Reshaping an antibody Fv against a cyanobacterial carrier domain

The surface covered by this antibody Fv was a largely hydrophobic helical patch, bordered by more polar loops, on a carrier domain-containing protein from Cyanobacteriota.

Target sequence: MTSNEVEVKLIEVLQGIQSDSGYDGSGIVGTTCPLSNLEGFDSMLWPVAISMLADALDVNIPNDKNIFLSEDGKRPLNISESAAVVCEMVSRKENQG

Starting Fv: VH: QVQLVQSGAEVKKPGASVKVSCKASGYIFLKAIINWVRQAPGQGLEWMGEIYPLIGITYYDEKFQGRVTMTRDTSISTAYMELSRLRSDDTAVYYCARLDIFAPPPKMYWGQGTTVTVSS VL: DIQMTQSPSFLSASVGDRVTITCRASQSFIILLAWYQQKPEKAPKRLIYKYSNLDSGVPSRFSGSGSGTEFTLTISSLQPEDFATYYCQQRDGFTSTFGQGTKLEIK

Folding the sequences together gives this model.
């Protein structure tokens, strides 16, 4: 699974969250920062977003990392960056014996 | 109208456990976050943890990790907080608070509080 | 853990005064900062969410500001019903912390 495939699904998830929150999700692109730029994406929604993405990709994604923040927790990530984090997490799981 | 109704006051001995319930009225129980906050007599607010009823995911403050369990029963729109191995400094009012994170703008509701007294 | 320090711990003021309460974080964060009011024997009430957004039904005399590690709650003209304890709250991704509180008393 490629980072681009994850990005497409993540955009779809975030569009769904925006719609459920009463906001327009049609302008969401890979350079969008969900924590900064999405009115319907409250900072508390990140575990819901991860769960929905995991279902869409049919994989397990740990809930112990906020994929919308940098590793040090001080910089919000854009969607392309978040997708790359997820892609790496999923790839490591697939590298089992 | 969203309302949170908590279970009644409890008196416990040290070493026991307590389980506080928080029943939400309204159809959107699953589209919220339930927070648990306690307040010891004369003290400030202390965040204990939260549960996402939709997905069953919980996050706990480190102080309570290993002693607290937060659960929900979606069929009756009820969240639970269980605190084990109680000690006297666990005497407090325990609040549940609902954050409706899908509402524009996000709305917050509080239960009436549950007094838990831990004494020998 | 991010520690939230409120100042002052106690504040005595008169009706009509402008009141400012400050929260300082031990390190910066970008997830959430909220302000709460609590009256004796009542559950807290959220006043401000996401730094400066006024919660529904909260009078416009309340405002929030600040960034980085320093945040303020301001009451532009104190009213009798505003005598209460005020708390800030932060969230750092997974967990949350309240400040220790500021008790606002009538002079």

Every structure here was predicted, and every binding outcome was computed from those models rather than measured. Antibody residues are labelled heavy or light and numbered sequentially along each chain; unlabelled residues belong to the target.

At the start, M44 lay against heavy I33, Y52, L99 and I101 and light R91. Heavy CDR2 covered W46, P47 and V48, heavy CDR3 reached D20, S21 and Y23, and light CDR1 met the loop bearing L69 and P76. Each variant was built on, and compared with, the best design so far, called the incumbent.

1. The heavy P106L, light L32I mutant was predicted to bind about as well as the starting design. Light I32 packed against S43 and M44, where leucine had only grazed S43, while heavy 106 stayed at the fringe of D42. The added packing brought no evident benefit, and neither substitution was kept.

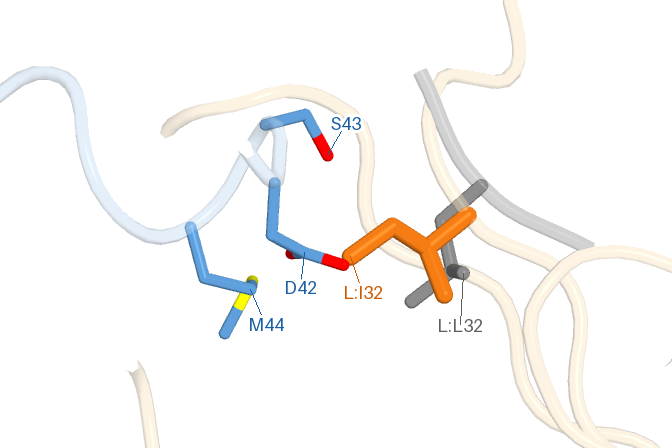
Light L32I beside target D42, S43 and M44, with the old side chain gray, the new one orange and target residues blue. Throughout, dashed lines are the polar contacts of just the one model drawn; the description keeps to bonds found in a majority of the models.

2. Heavy A103R: predicted binding flat against the incumbent. Neither alanine nor arginine held a steady contact, which suggested a position outside the working interface. A salt bridge appeared elsewhere, between light K50 and D42, but alanine stayed.

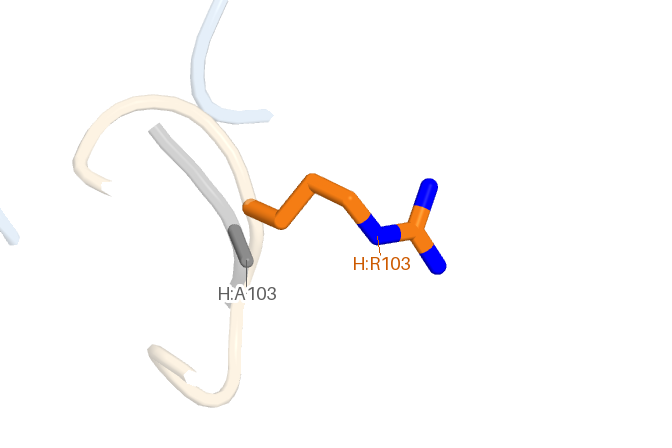
Heavy A103R, with no target residue near enough to draw.

3. Swapped into the incumbent, light L32E boosted predicted binding and was carried forward. Leucine had brushed S43, whereas glutamate found no stable partner, and heavy Y52 lost its packing against M44. These contacts did not explain the gain.

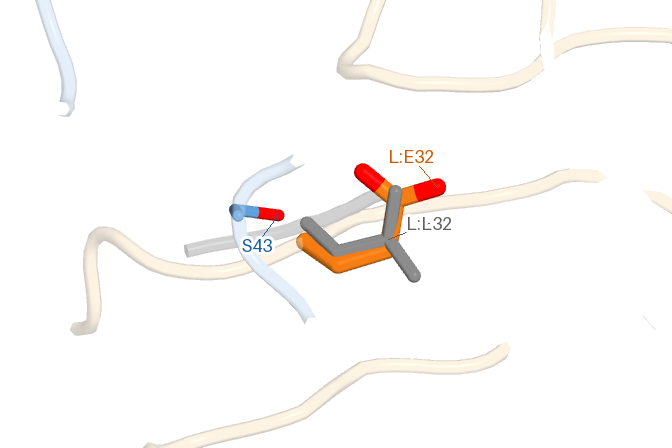
Light L32E beside target S43.

4. The heavy D100I, heavy I101P mutant was expected to bind less avidly than the incumbent and was dropped. Heavy 100 remained out of contact, and proline met L45 as isoleucine had. Despite some new contacts elsewhere, heavy I55 left V48 and light I31 lost its backbone hydrogen bond to S43. Proline restricts the backbone and may have shifted the fit, though it was not tested alone.

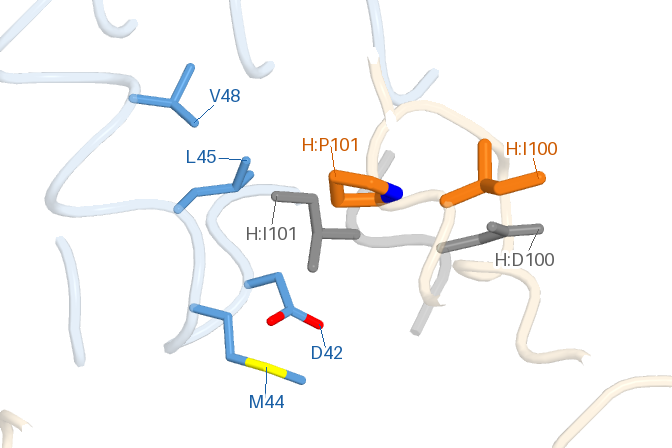
Heavy I101P and D100I with target D42, M44, L45 and V48.

5. Heavy D100I, heavy P105H and light I30Y: predicted binding up, and all three entered the incumbent. Neither heavy position made steady contact before or after. Light Y30 kept the packing against L69 and P76, traded K74 and R75 for L35, and formed a backbone-to-backbone hydrogen bond with G73. Its broad ring plausibly suited this leucine and proline surface, although the credit could not be assigned to it alone. Among other shifts, the heavy P104 backbone bonded to Y23, while light I31 lost its bond to S43 and its packing against L69.

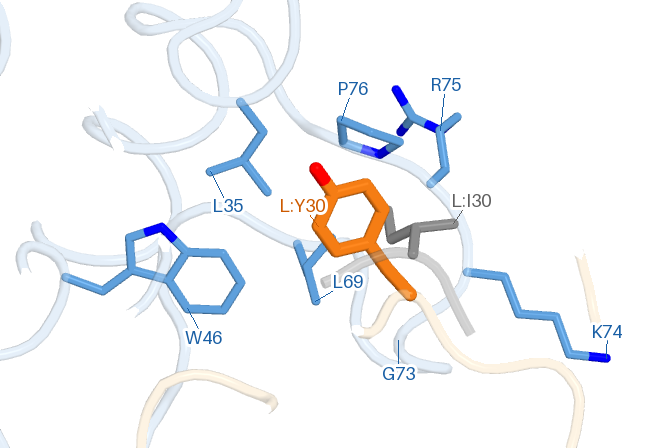
Light I30Y among target residues including L35, L69, G73 and P76.

6. Introduced into the incumbent, heavy F102M did not appreciably alter modelled binding and was not retained. Phenylalanine had rested against I17 and D20; methionine reached I17 and V48, while heavy P104 let go of Y23. Either large hydrophobic side chain seemed adequate here.

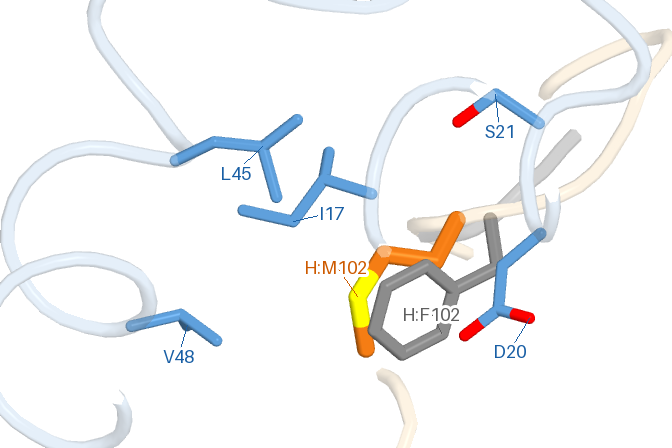
Heavy F102M with target I17, D20, S21, L45 and V48.

7. The light D92G, light F94N mutant was predicted to bind more avidly and became the incumbent. Aspartate had made no steady contact, but the glycine backbone hydrogen-bonded to N66. At light 94, phenylalanine's packing along D64, K65 and N66 gave way to an asparagine that lay against W46 and bonded to the D64 backbone. A more flexible loop with a small polar side chain may have better matched this polar rim, but the two contributions were not separated.

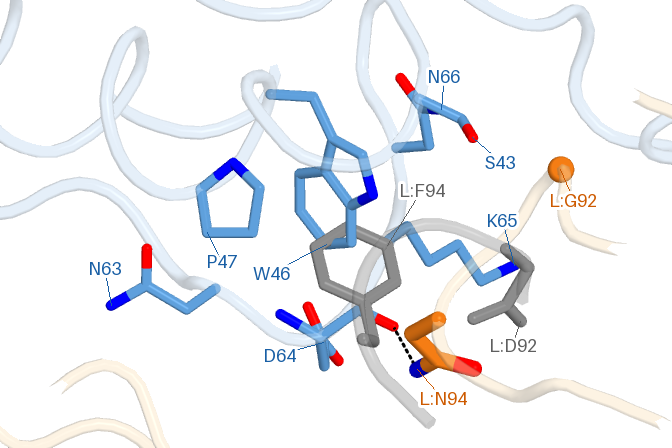
Light F94N and D92G near target W46, D64, K65 and N66.

8. Heavy I33V, heavy A103R and light Y30I: computed binding down, so the incumbent stood. Heavy V33 still packed against M44, and heavy 103 remained marginal. Light I30, however, held none of tyrosine's contacts with L35, L69, G73 and P76. That loss looked the likeliest cause, even though light Q27 and F29 picked up G73 and L69, respectively.

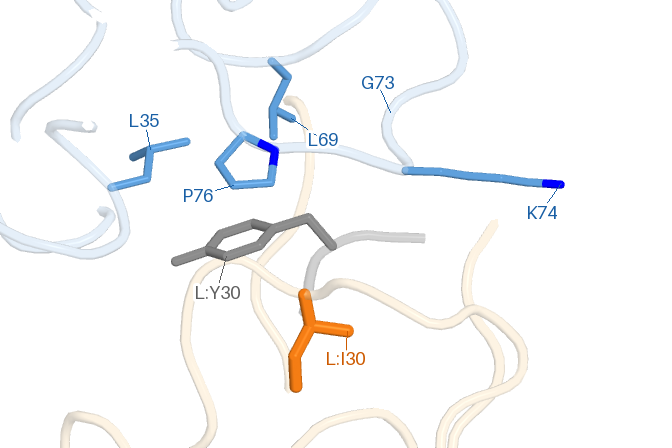
Light Y30I with target L35, L69, G73, K74 and P76.

9. Placed in the incumbent, light R91S and G93D impaired predicted binding and were discarded. Arginine's long side chain had lain against M44, which serine scarcely reached. Aspartate at light 93 lost glycine's backbone hydrogen bond to W46, and light N94 also slipped off that tryptophan. Either substitution could have loosened the hold on the central patch.

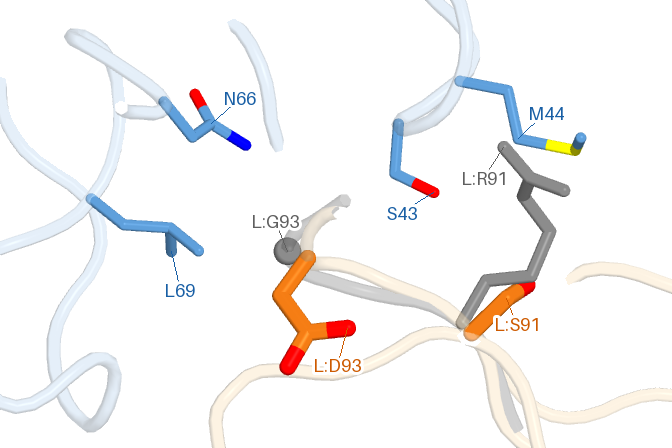
Light G93D and R91S with target S43, M44, N66 and L69.

10. The variant with heavy I33T, heavy I55T and light R91S was expected to bind far less avidly than the incumbent and was rejected. Heavy 33 and light 91 both lost their packing against M44. Heavy I55 had covered P47, V48 and S51, whereas threonine only skimmed S51. Together, the smaller, more polar side chains probably left too much hydrophobic surface uncovered.

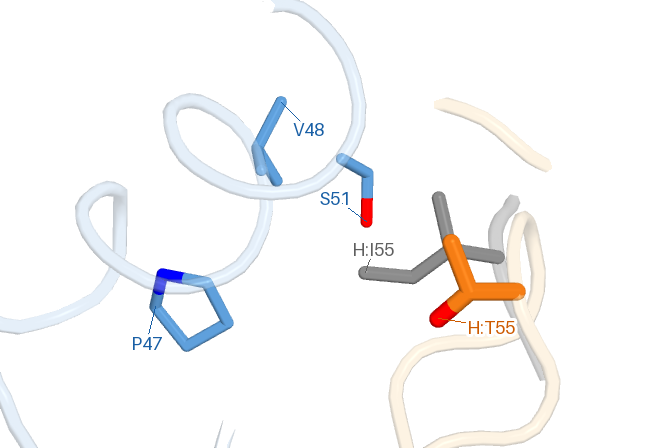
Heavy I55T with target P47, V48 and S51.

11. Heavy F102M, heavy P104E and light F29Y: predicted binding flat, and none was kept. Methionine added L45 and V48 to the existing contacts with I17 and D20. Heavy E104 exchanged proline's hold on Y23 for a backbone-to-backbone bond with S21, and light Y29 touched G73 as well as K74. The edges of the site appeared to accept alternative arrangements without rewarding them.

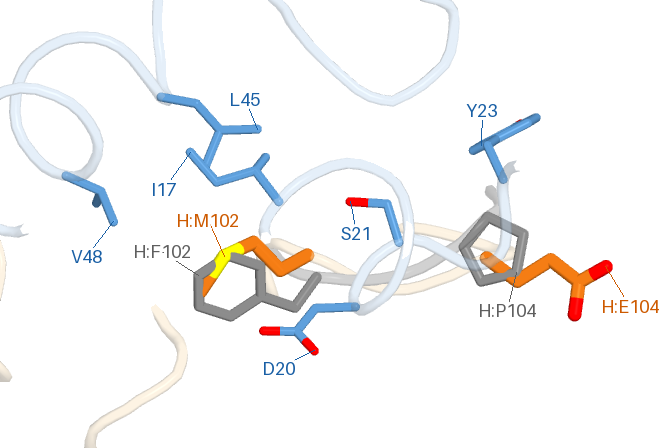
Heavy F102M and P104E with target I17, D20, S21, Y23, L45 and V48.

12. Swapped into the incumbent, light F29H left computed binding essentially unchanged and was not adopted. Histidine leaned on G73 where phenylalanine had leaned on K74, apparently an even trade between neighbouring loop residues.

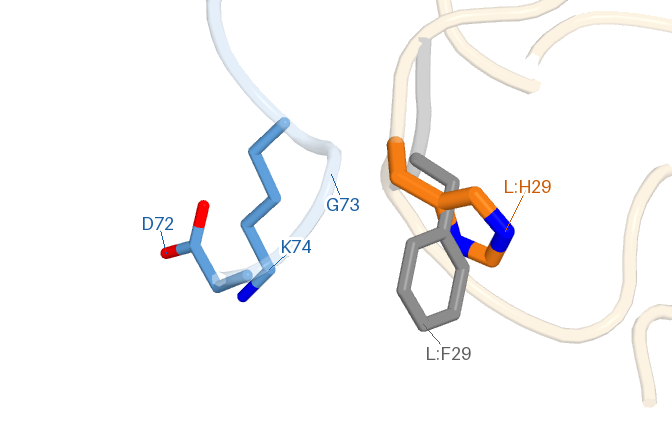
Light F29H with target D72, G73 and K74.

13. The heavy I33W, light F29Q mutant was predicted to bind less avidly than the incumbent and was set aside. Tryptophan bonded to the M44 backbone and packed against P47, but heavy Y52 lost those same contacts, and neither residue now packed against M44. The bulky indole seemed to have displaced a useful neighbour. Light Q29 traded K74 packing for a bond to the D72 backbone and may also have contributed.

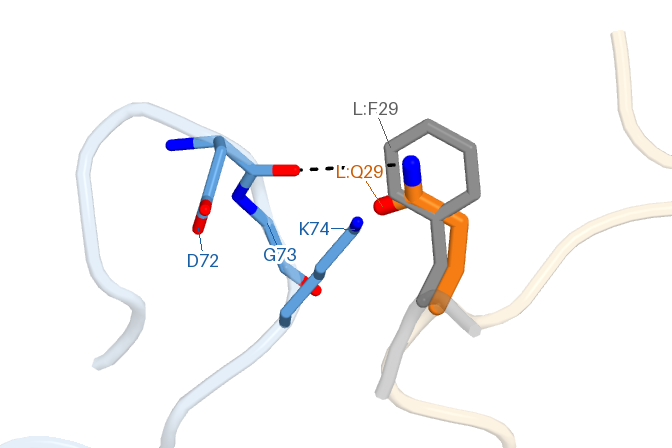
Light F29Q with target D72, G73 and K74.

14. Heavy A103R, now on the updated incumbent: modelled binding flat again. Arginine, like alanine, only grazed D20 and S21, forming no salt bridge with the aspartate. Light R91 gained packing against S43, but the substitution was not carried forward.

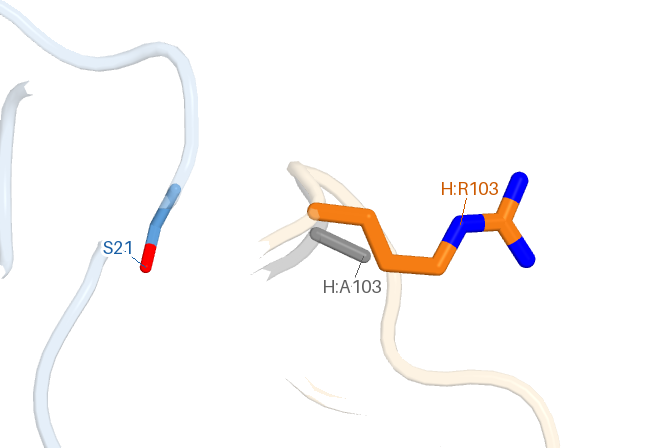
Heavy A103R beside target S21.

15. Introduced together, heavy I33V and A103R made little difference to predicted binding, and the incumbent stayed. The shorter valine kept only a faint contact with M44, and arginine remained peripheral. This variant differed from variant 8 only in retaining light Y30, which pointed to removal of that tyrosine as the cause of the earlier decline.

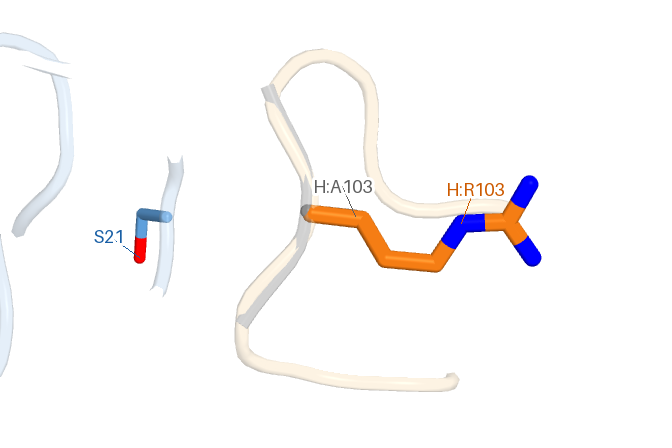
Heavy A103R near target S21.

16. The variant with heavy I57Y, heavy Y59L and light E32A was expected to bind far less avidly and was dropped. Heavy Y59 had packed against W46 and P47 and bonded to the N63 backbone; leucine did none of this. Heavy Y57 took over the P47 and N63 contacts, but not W46. Light E32 had by now settled against D42 and S43, hydrogen-bonding to the serine's side chain and backbone, and alanine lost those interactions. The backbone bonds from light G92 to N66 and light G93 to W46 also disappeared, so the damage may have come from both chains.

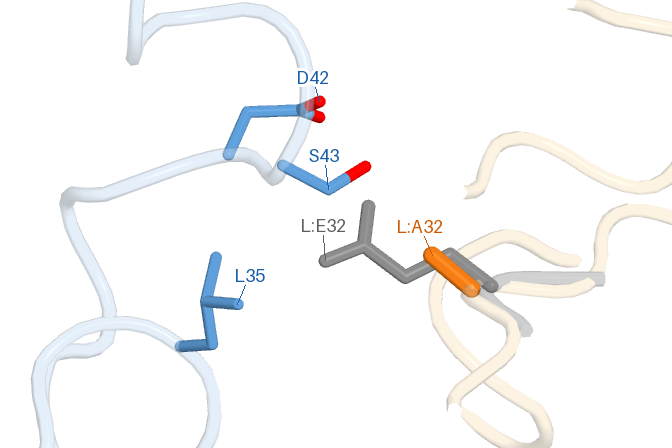
Light E32A with target L35, D42 and S43.

17. Light G92D and G93D: predicted binding down, so both glycines stayed. Light D92 lost the backbone bond to N66, although light D93 preserved the one to W46. Bonds from light N94 to D64 and light K50 to L35 also went. Reduced flexibility, or added negative charge in a loop facing D64, could have been responsible.

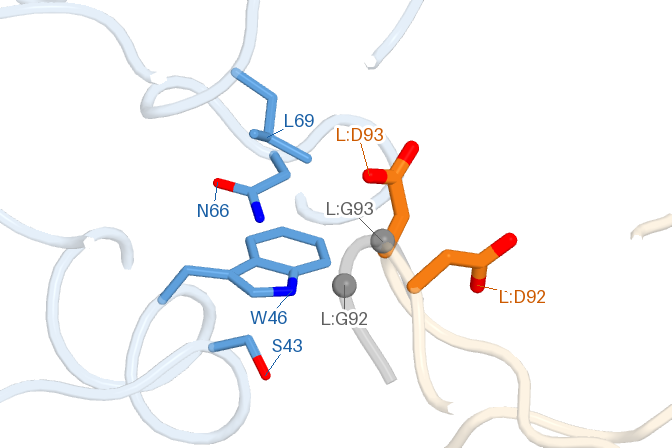
Light G93D and G92D with target S43, W46, N66 and L69.

18. Swapped into the incumbent, heavy I100L, light Y30W and light E32G sharply impaired predicted binding and were not kept. Heavy 100 still had no steady partner. Tryptophan retained L69 and P76 but exchanged L35 and the G73 bond for R75 and a bond to the K74 backbone. Glycine gave up all of glutamate's contacts, while light K50 and G92 lost bonds to F41 and N66. As in variant 16, a large decline accompanied loss of the S43 hydrogen bonds, though neither variant isolated that effect.

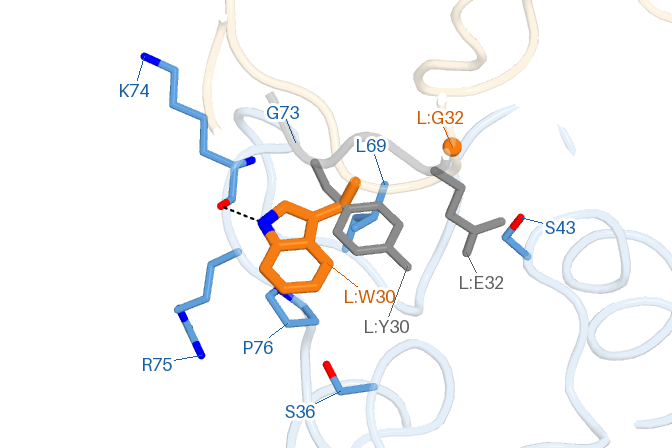
Light Y30W and E32G among target residues including S43, L69, K74, R75 and P76.

The best design overall was variant 7, which was predicted to bind far better than the starting Fv and had a confidently modelled interface. It carried heavy D100I and P105H, together with light I30Y, L32E, D92G and F94N.

Final Fv: VH: QVQLVQSGAEVKKPGASVKVSCKASGYIFLKAIINWVRQAPGQGLEWMGEIYPLIGITYYDEKFQGRVTMTRDTSISTAYMELSRLRSDDTAVYYCARLIIFAPHPKMYWGQGTTVTVSS VL: DIQMTQSPSFLSASVGDRVTITCRASQSFYIELAWYQQKPEKAPKRLIYKYSNLDSGVPSRFSGSGSGTEFTLTISSLQPEDFATYYCQQRGGNTSTFGQGTKLEIK

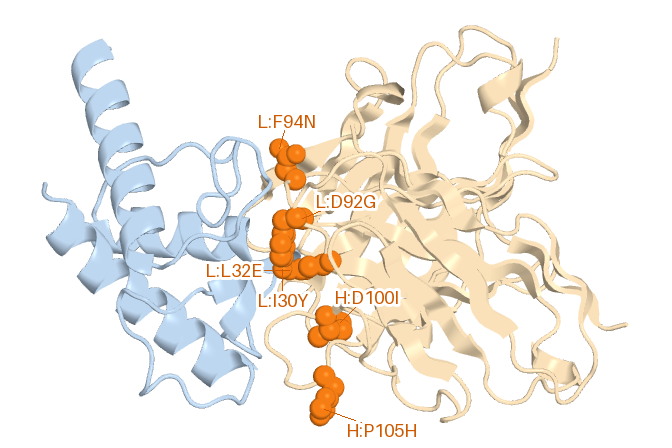
The final complex, with the target pale blue, the antibody pale orange and side chains that differ from the start shown as orange spheres.

Against this target, the predictions favored keeping M44, W46, P47 and V48 well covered. That meant medium-sized aliphatic side chains at heavy 33 and 55, a long side chain such as arginine at light 91, and tyrosines at heavy 52 and 59 that both packed and bonded to the target backbone. Around this core, they favored tyrosine at light 30 against L35, L69 and P76, and glutamate at light 32 bonding to S43 despite the like charge of D42. Glycines at light 92 and 93, with asparagine at light 94, supplied hydrogen bonds to N66, W46 and D64.

Heavy 102 to 104 and light 29 tolerated several replacements without predicted gain. The changes to avoid, judged mostly from combined substitutions, were small polar residues over the hydrophobic core, tryptophan at heavy 33, proline at heavy 101, aspartates at light 92 and 93, and removal of heavy Y59, light Y30 or light E32.